Changing a nanobody against an EVE domain-containing protein

The target was an EVE domain-containing protein: MSYWLVKSEPSVWSWDQQVAKGSKGEAWTGVRNYTARQNLVAMKKGELAFYYHSNEGKEIVGIAEIIKEAYPDPTDKTGKFVCVDIKAHKPFKTPVTLAAIKVDPKLAEMALVKQSRLSVQPVTPEEWKHICKLGGV

The starting nanobody, numbered sequentially along its chain, was: EVQLVESGGGLVQPGGSLRLSCAASDYIFEHSAIGWYRQAPGKGREFVAAISYEGRTHYADSVKGRFTISRDNSKNTVYLQMNSLRAEDTAVYYCAARFKGSGDDKYWGQGTQVTVSS

Structure prediction before any mutation:
Amino acid sequence: MSYWLVKSEPSVWSWDQQVAKGSKGEAWTGVRNYTARQNLVAMKKGELAFYYHSNEGKEIVGIAEIIKEAYPDPTDKTGKFVCVDIKAHKPFKTPVTLAAIKVDPKLAEMALVKQSRLSVQPVTPEEWKHICKLGGV
Amino acid sequence: EVQLVESGGGLVQPGGSLRLSCAASDYIFEHSAIGWYRQAPGKGREFVAAISYEGRTHYADSVKGRFTISRDNSKNTVYLQMNSLRAEDTAVYYCAARFKGSGDDKYWGQGTQVTVSS
């Protein structure tokens, strides 16, 4: 079982928009970073990912679930990149901000802190548990 | 390649109106949110408005009620209707394409100048 984090700007695709898609979920398109691509390829159906609002938000607001494993990204004419489908799983009771994560010694090595441009990233089980506690889930 | 072309900028009096256009390639238009950002001289680029490929809109507080973003799928174009323009709206306006999975990355156009002056 692996844990993940995915980023989206709330003005592009917000948590509330993801929730509105219900159980059908949404294709997570537009990934063009090769490391992020390999992370998508590694995802398994039923695995969980933090939903992080980037840019305007800078906070984790909920947990999404992978509902379809990697397949060719329809926005990619080259055929090199993939997407997965996700659905909203559970909102955080309290959003966990990037600022709070940056000052927490248990999260200092988190990819969200160390690889700020990586839009799809792994989260360790220890980081996952800690952030869930901070978010009240 | 991602290609975005802005047009419609110009000189306008305070209180006037202007409509900006952002034309995008077919596949980008269908699969991205298109937003407008602006940059005044000596300042950083700031968010103005965005519309998702499903039609949901978002606005910066400074422009709510004055600006309207819309899309025309038949022309692969996003519009920014700017009403009640003020001197502080003077800036280079950029459109940008953003995808769900791109994180903070944006694909920028070249920009179009808007000047609000008496």

No experiment stands behind the structures or binding outcomes described here; all are computed predictions.

With Y107S in CDR3, the predicted association of the nanobody with the target seemed to hold. The tyrosine had only grazed target R32, and serine made no lasting contact, so the ring probably contributed little. The starting design remained the parent, the sequence on which the next change was made.

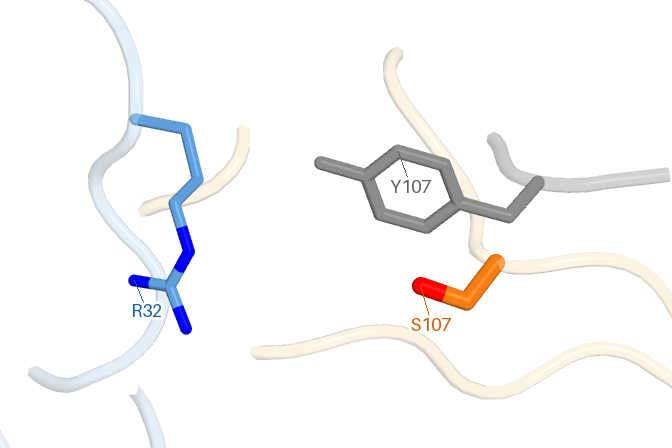
Y107S near target R32, with the old side chain in gray, the new one in orange and target residues in blue. Here and below, any dashes link polar atoms that lie close in one sampled model; a bond that most other predictions lack is treated as absent in the text.

Y53T and E54D, made together in CDR2, strengthened predicted binding. Position 53 brushed target W13 both before and after. E54 had formed a salt bridge with target K21, whereas the shorter D54 packed against and hydrogen-bonded to Q17, in a target helix. Binder S52 also gained a hydrogen bond to Q17. The glutamine's amide can both donate and accept hydrogen bonds, which may suit short polar neighbors. Neither change could be credited alone, and both passed into the new parent.

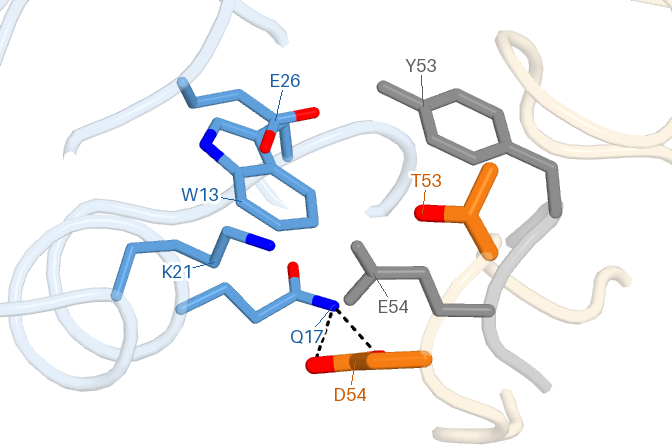
Y53T and E54D with target W13, Q17, K21 and E26.

In the A33I variant, the modelled interaction with the target was weakened. The small CDR1 alanine had rested against target V12, and with isoleucine the complex could not be modelled with confidence. A larger hydrophobic side chain can fill a gap, but there may have been no gap here to fill. Alanine was kept.

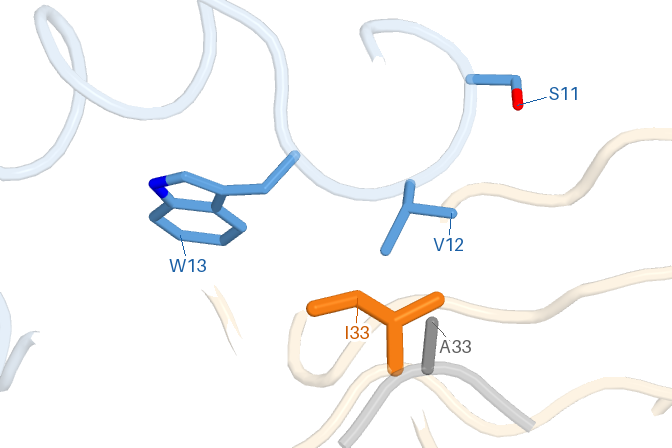
A33I beside target S11, V12 and W13.

Y27F in CDR1 with G101K in CDR3, compared with the parent, was predicted to reduce affinity. G101 had used its backbone to hydrogen-bond to target S119 and the backbone of T29; lysine instead lay against G30, V31 and S119. Position 27 moved from target T75 and K77 to T29, P74 and T75. The whole nanobody shifted, and its H31 left target T75 for E26. The hydrogen bonds from binder S52 and D54 to target Q17 were lost, though T53 gained one. Either change could have caused the shift, and neither was kept.

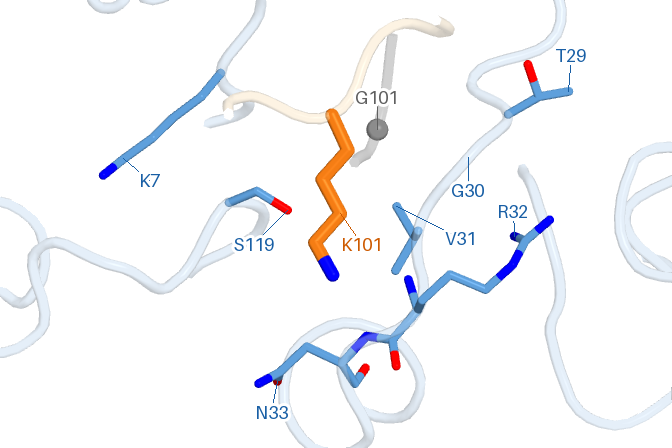
G101K among target T29, G30, V31, R32 and S119.

The G101E mutant was expected to bind much less tightly than the parent. No reliable placement on the target emerged, so there were no new contacts to inspect. Since designs with either charge at this position had fared worse, charge seemed a less likely explanation than shape. Glycine has no side chain and can adopt unusual backbone angles, which probably let CDR3 lie close to the target. It was retained.

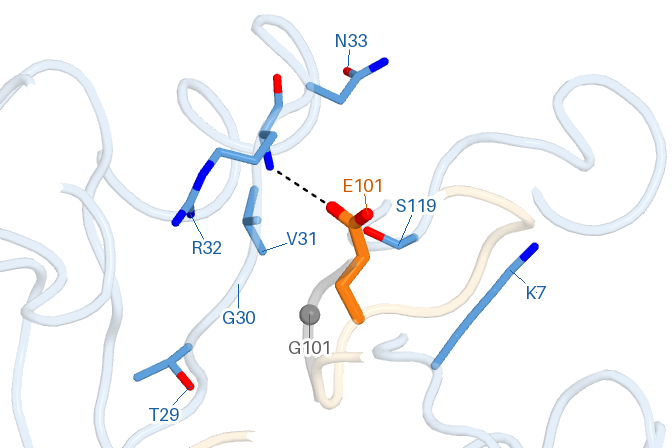
G101E among target T29, G30, V31, R32 and S119.

With H31Y in CDR1, the predicted association seemed to improve. Histidine had packed only against target T75, while tyrosine also reached T29 and P74. Its larger ring plausibly covered more of this loop surface, where proline and the methyl groups of threonine offer nonpolar partners. This design became the parent.

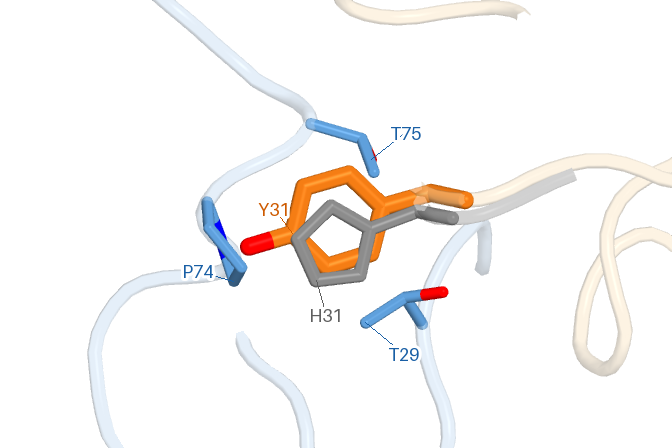
H31Y with target T29, P74 and T75.

G101P and G103H, both in CDR3, weakened predicted binding. Proline packed against target W28 and T29 but lost glycine's hydrogen bonds; it has no backbone NH to donate and it stiffens the chain. H103 rested on target E9, which G103 had hardly reached. Binder K100 and S102 gained hydrogen bonds to target T29 and G30, respectively, while K100 lost its packing on W28. The result fitted a need for glycine at 101, although G103H may have contributed. Both changes were dropped.

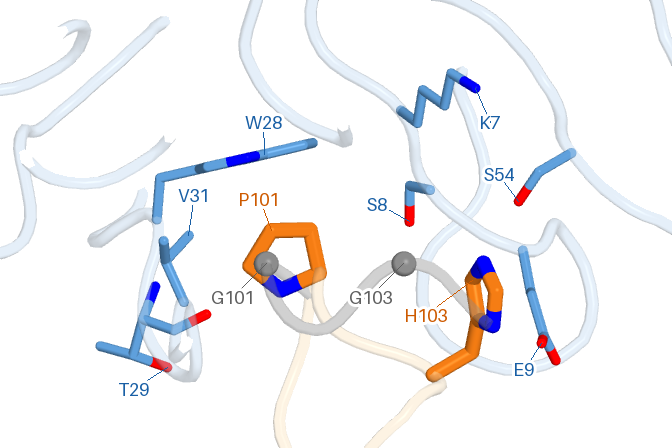
G101P and G103H with target E9, W28, T29 and S54.

In the variant with I28T in CDR1 and R56T in CDR2, the modelled interaction was greatly strengthened. I28 had made no stable contact, but T28 packed against target T75. R56 had simply lain against target Q17, and T56 added a hydrogen bond to that packing, perhaps because its short side chain held a hydroxyl in the right place. Elsewhere, binder Y27 and S52 gained hydrogen bonds to the backbone of target T75 and V12, respectively, and binder D105 formed a salt bridge with target R117. These scattered gains suggested better overall seating, without showing which threonine mattered more. Both were carried forward.

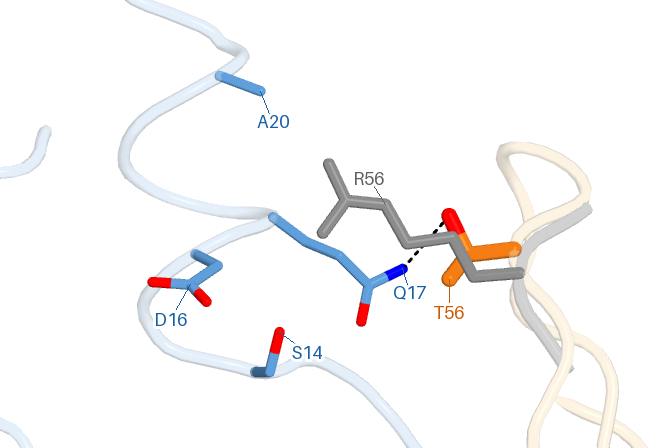
R56T near target S14, D16, Q17 and A20.

R98E in CDR3, compared with the parent, was predicted to preserve affinity. The change replaced a salt bridge to target E9 with a close pairing of negative charges, which would ordinarily be unfavorable. Glutamate still packed against target V12 and also against E9, while binder Y27 moved its hydrogen bond from the backbone of target T75 to that of P74. The salt bridge was apparently dispensable, but with no gain the parent stayed as it was.

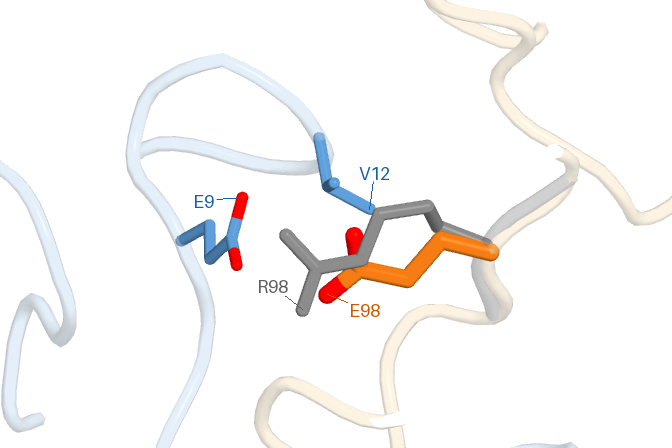
R98E with target E9 and V12.

The mutant carrying I34M in CDR1 and H58K in CDR2 was expected to bind less tightly than the parent. Neither residue at 34 had a steady contact with the target. H58 had packed against target S11 and hydrogen-bonded to the backbone of P10, whereas the flexible lysine only skimmed S11. Binder Y27 also lost its hydrogen bond to target T75. Losing the histidine contacts was a plausible cause, though an indirect effect of methionine could not be excluded. Neither change was kept.

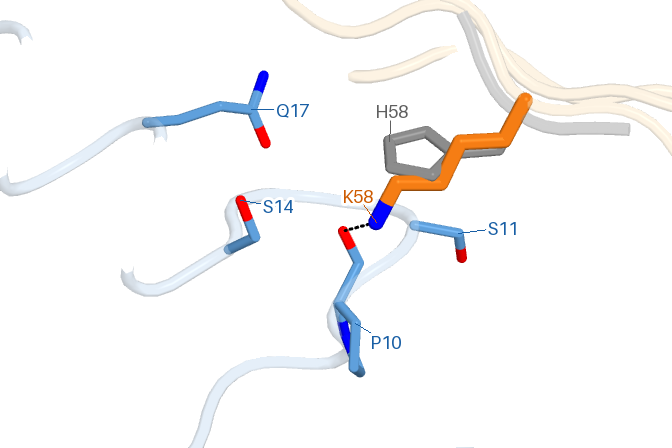
H58K near target P10, S11, S14 and Q17.

With R98E and D104S together in CDR3, the predicted association seemed to hold. E98 again placed a negative charge beside target E9, and binder Y27 again switched to target P74. Serine removed D104's own unfavorable charge near E9 and packed against that residue, but gave up a hydrogen bond to target S54. Binder K100 gained a backbone hydrogen bond to target S8. As R98E alone had been neutral, D104S appeared to add little, perhaps because its gains and losses cancelled. The parent was unchanged.

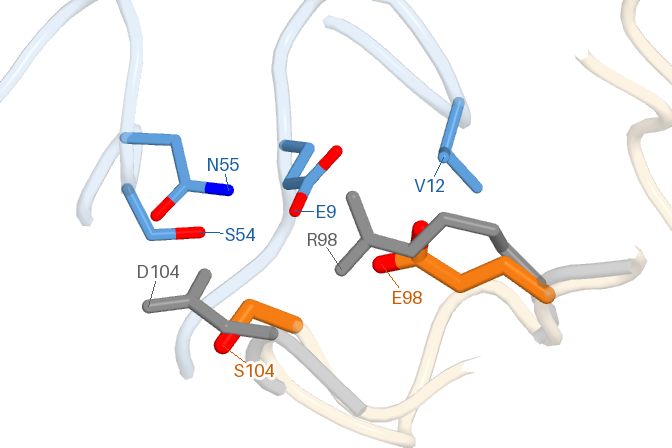
R98E and D104S with target E9, V12, S54 and N55.

F99Y in CDR3 left predicted binding about the same. Both rings packed against target G30 and T75, and the added hydroxyl found no partner on the target. Binder Y27 lost its hydrogen bond to target T75 without evident cost, suggesting that this bond alone was not decisive. Phenylalanine stayed.

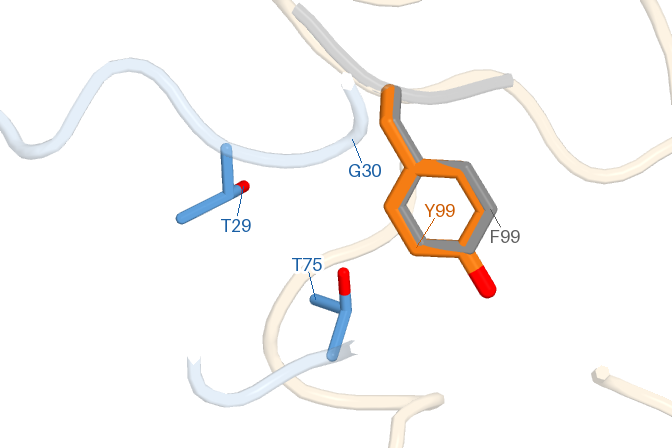
F99Y with target T29, G30 and T75.

In the variant with Y27L in CDR1 and A50P in CDR2, the modelled interaction was greatly weakened. Leucine still packed against target T75 and K77 but lost tyrosine's hydrogen bonds to their backbone. A50 had lightly touched target S11, and proline made no steady contact. Binder Y31 gained packing on target T29, but T28 left target T75, and S52 and T56 lost hydrogen bonds to target V12 and Q17, respectively. Proline may have distorted CDR2, although its effect could not be separated from leucine's. Both were discarded.

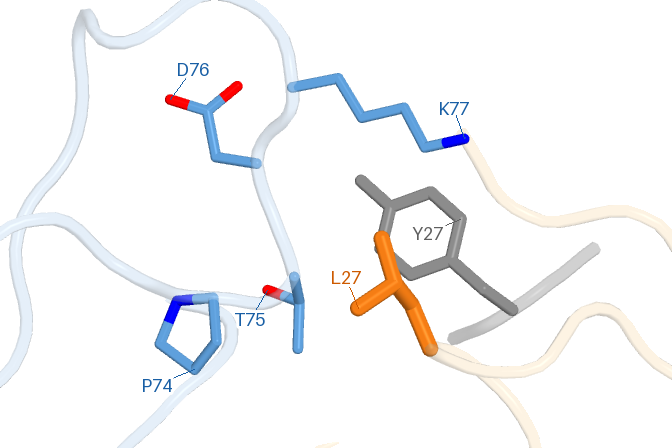
Y27L with target P74, T75, D76 and K77.

T53I in CDR2, compared with the parent, was predicted to reduce affinity. Isoleucine packed against target W13, which threonine had scarcely met. However, binder S52 lost its hydrogen bond to the backbone of target V12, and packing on target Q17 passed from binder T56 to D54. Binder Y27 also shifted toward target P74. The new hydrophobic contact may have come at the expense of the surrounding loop's fit, and threonine was retained.

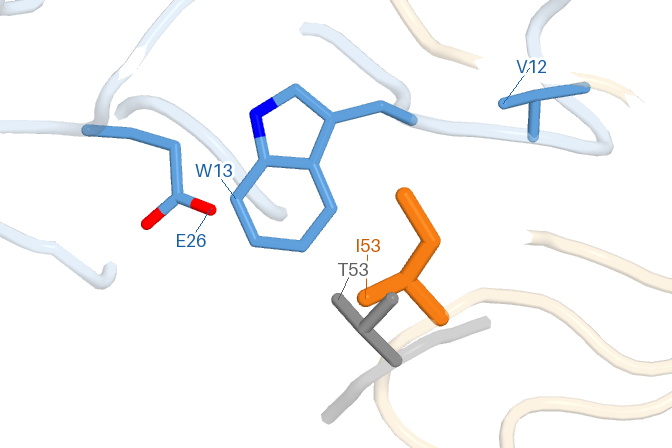
T53I with target V12, W13 and E26.

The mutant carrying A33Y in CDR1 and S102N in CDR3 was expected to bind far less tightly than the parent. Tyrosine reached target W13 as well as V12, but binder T56 lost its hydrogen bond to target Q17. Position 102 remained in only faint contact with target G30 and S119, and no longer reached T29. Together with A33I, this suggested that bulk at 33 disturbed the fit, though S102N may have shared responsibility. Neither change was kept.

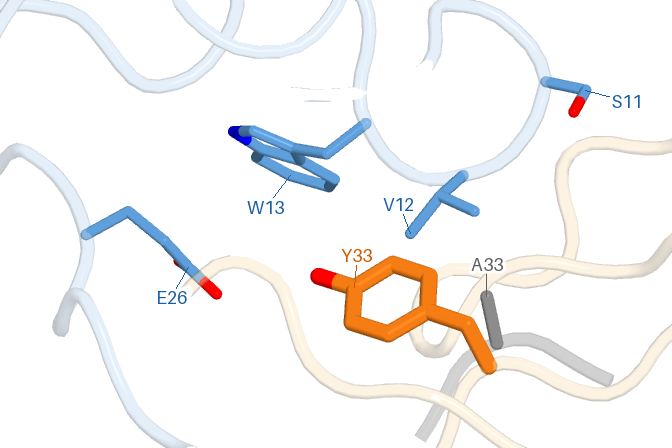
A33Y with target S11, V12, W13 and E26.

The best design overall carried I28T, H31Y, Y53T, E54D and R56T. Its interface was modelled with confidence, and it was predicted to bind far better than the starting nanobody.

Its sequence was: EVQLVESGGGLVQPGGSLRLSCAASDYTFEYSAIGWYRQAPGKGREFVAAISTDGTTHYADSVKGRFTISRDNSKNTVYLQMNSLRAEDTAVYYCAARFKGSGDDKYWGQGTQVTVSS

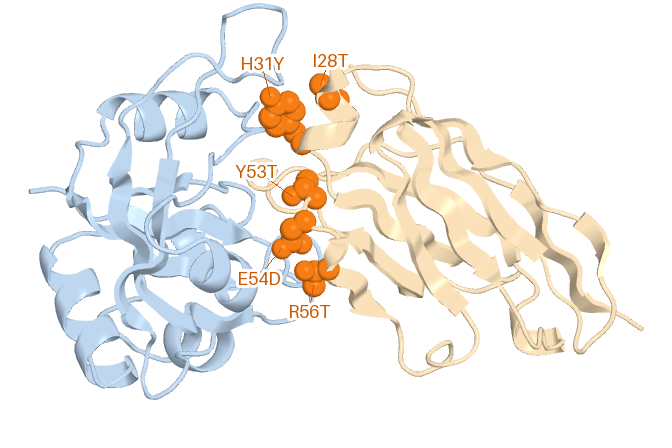
The final complex, with the target in pale blue, the binder in pale orange and side chains that differ from the start as orange spheres.

Against this target, the predictions favored aromatic packing on the loop around target P74 and T75. Tyrosine at binder position 31 was the clearest single gain, flanked by Y27, T28 and either phenylalanine or tyrosine at 99. In CDR2 they favored short polar side chains, with S52, D54 and T56 hydrogen-bonding to target Q17, threonine at 53, and H58 against target P10 and S11.

In CDR3, the preferred model kept G101 close to target T29 and S119. Binder K100, D105 and K106 formed salt bridges with target E26, R117 and E9, though these positions were never varied. The charge at binder 98 and the ring at 107 mattered little. The predictions argued against enlarging A33, replacing G101 or putting isoleucine at 53, and, less certainly because they came with other changes, against proline at 50, lysine at 58 or replacing Y27.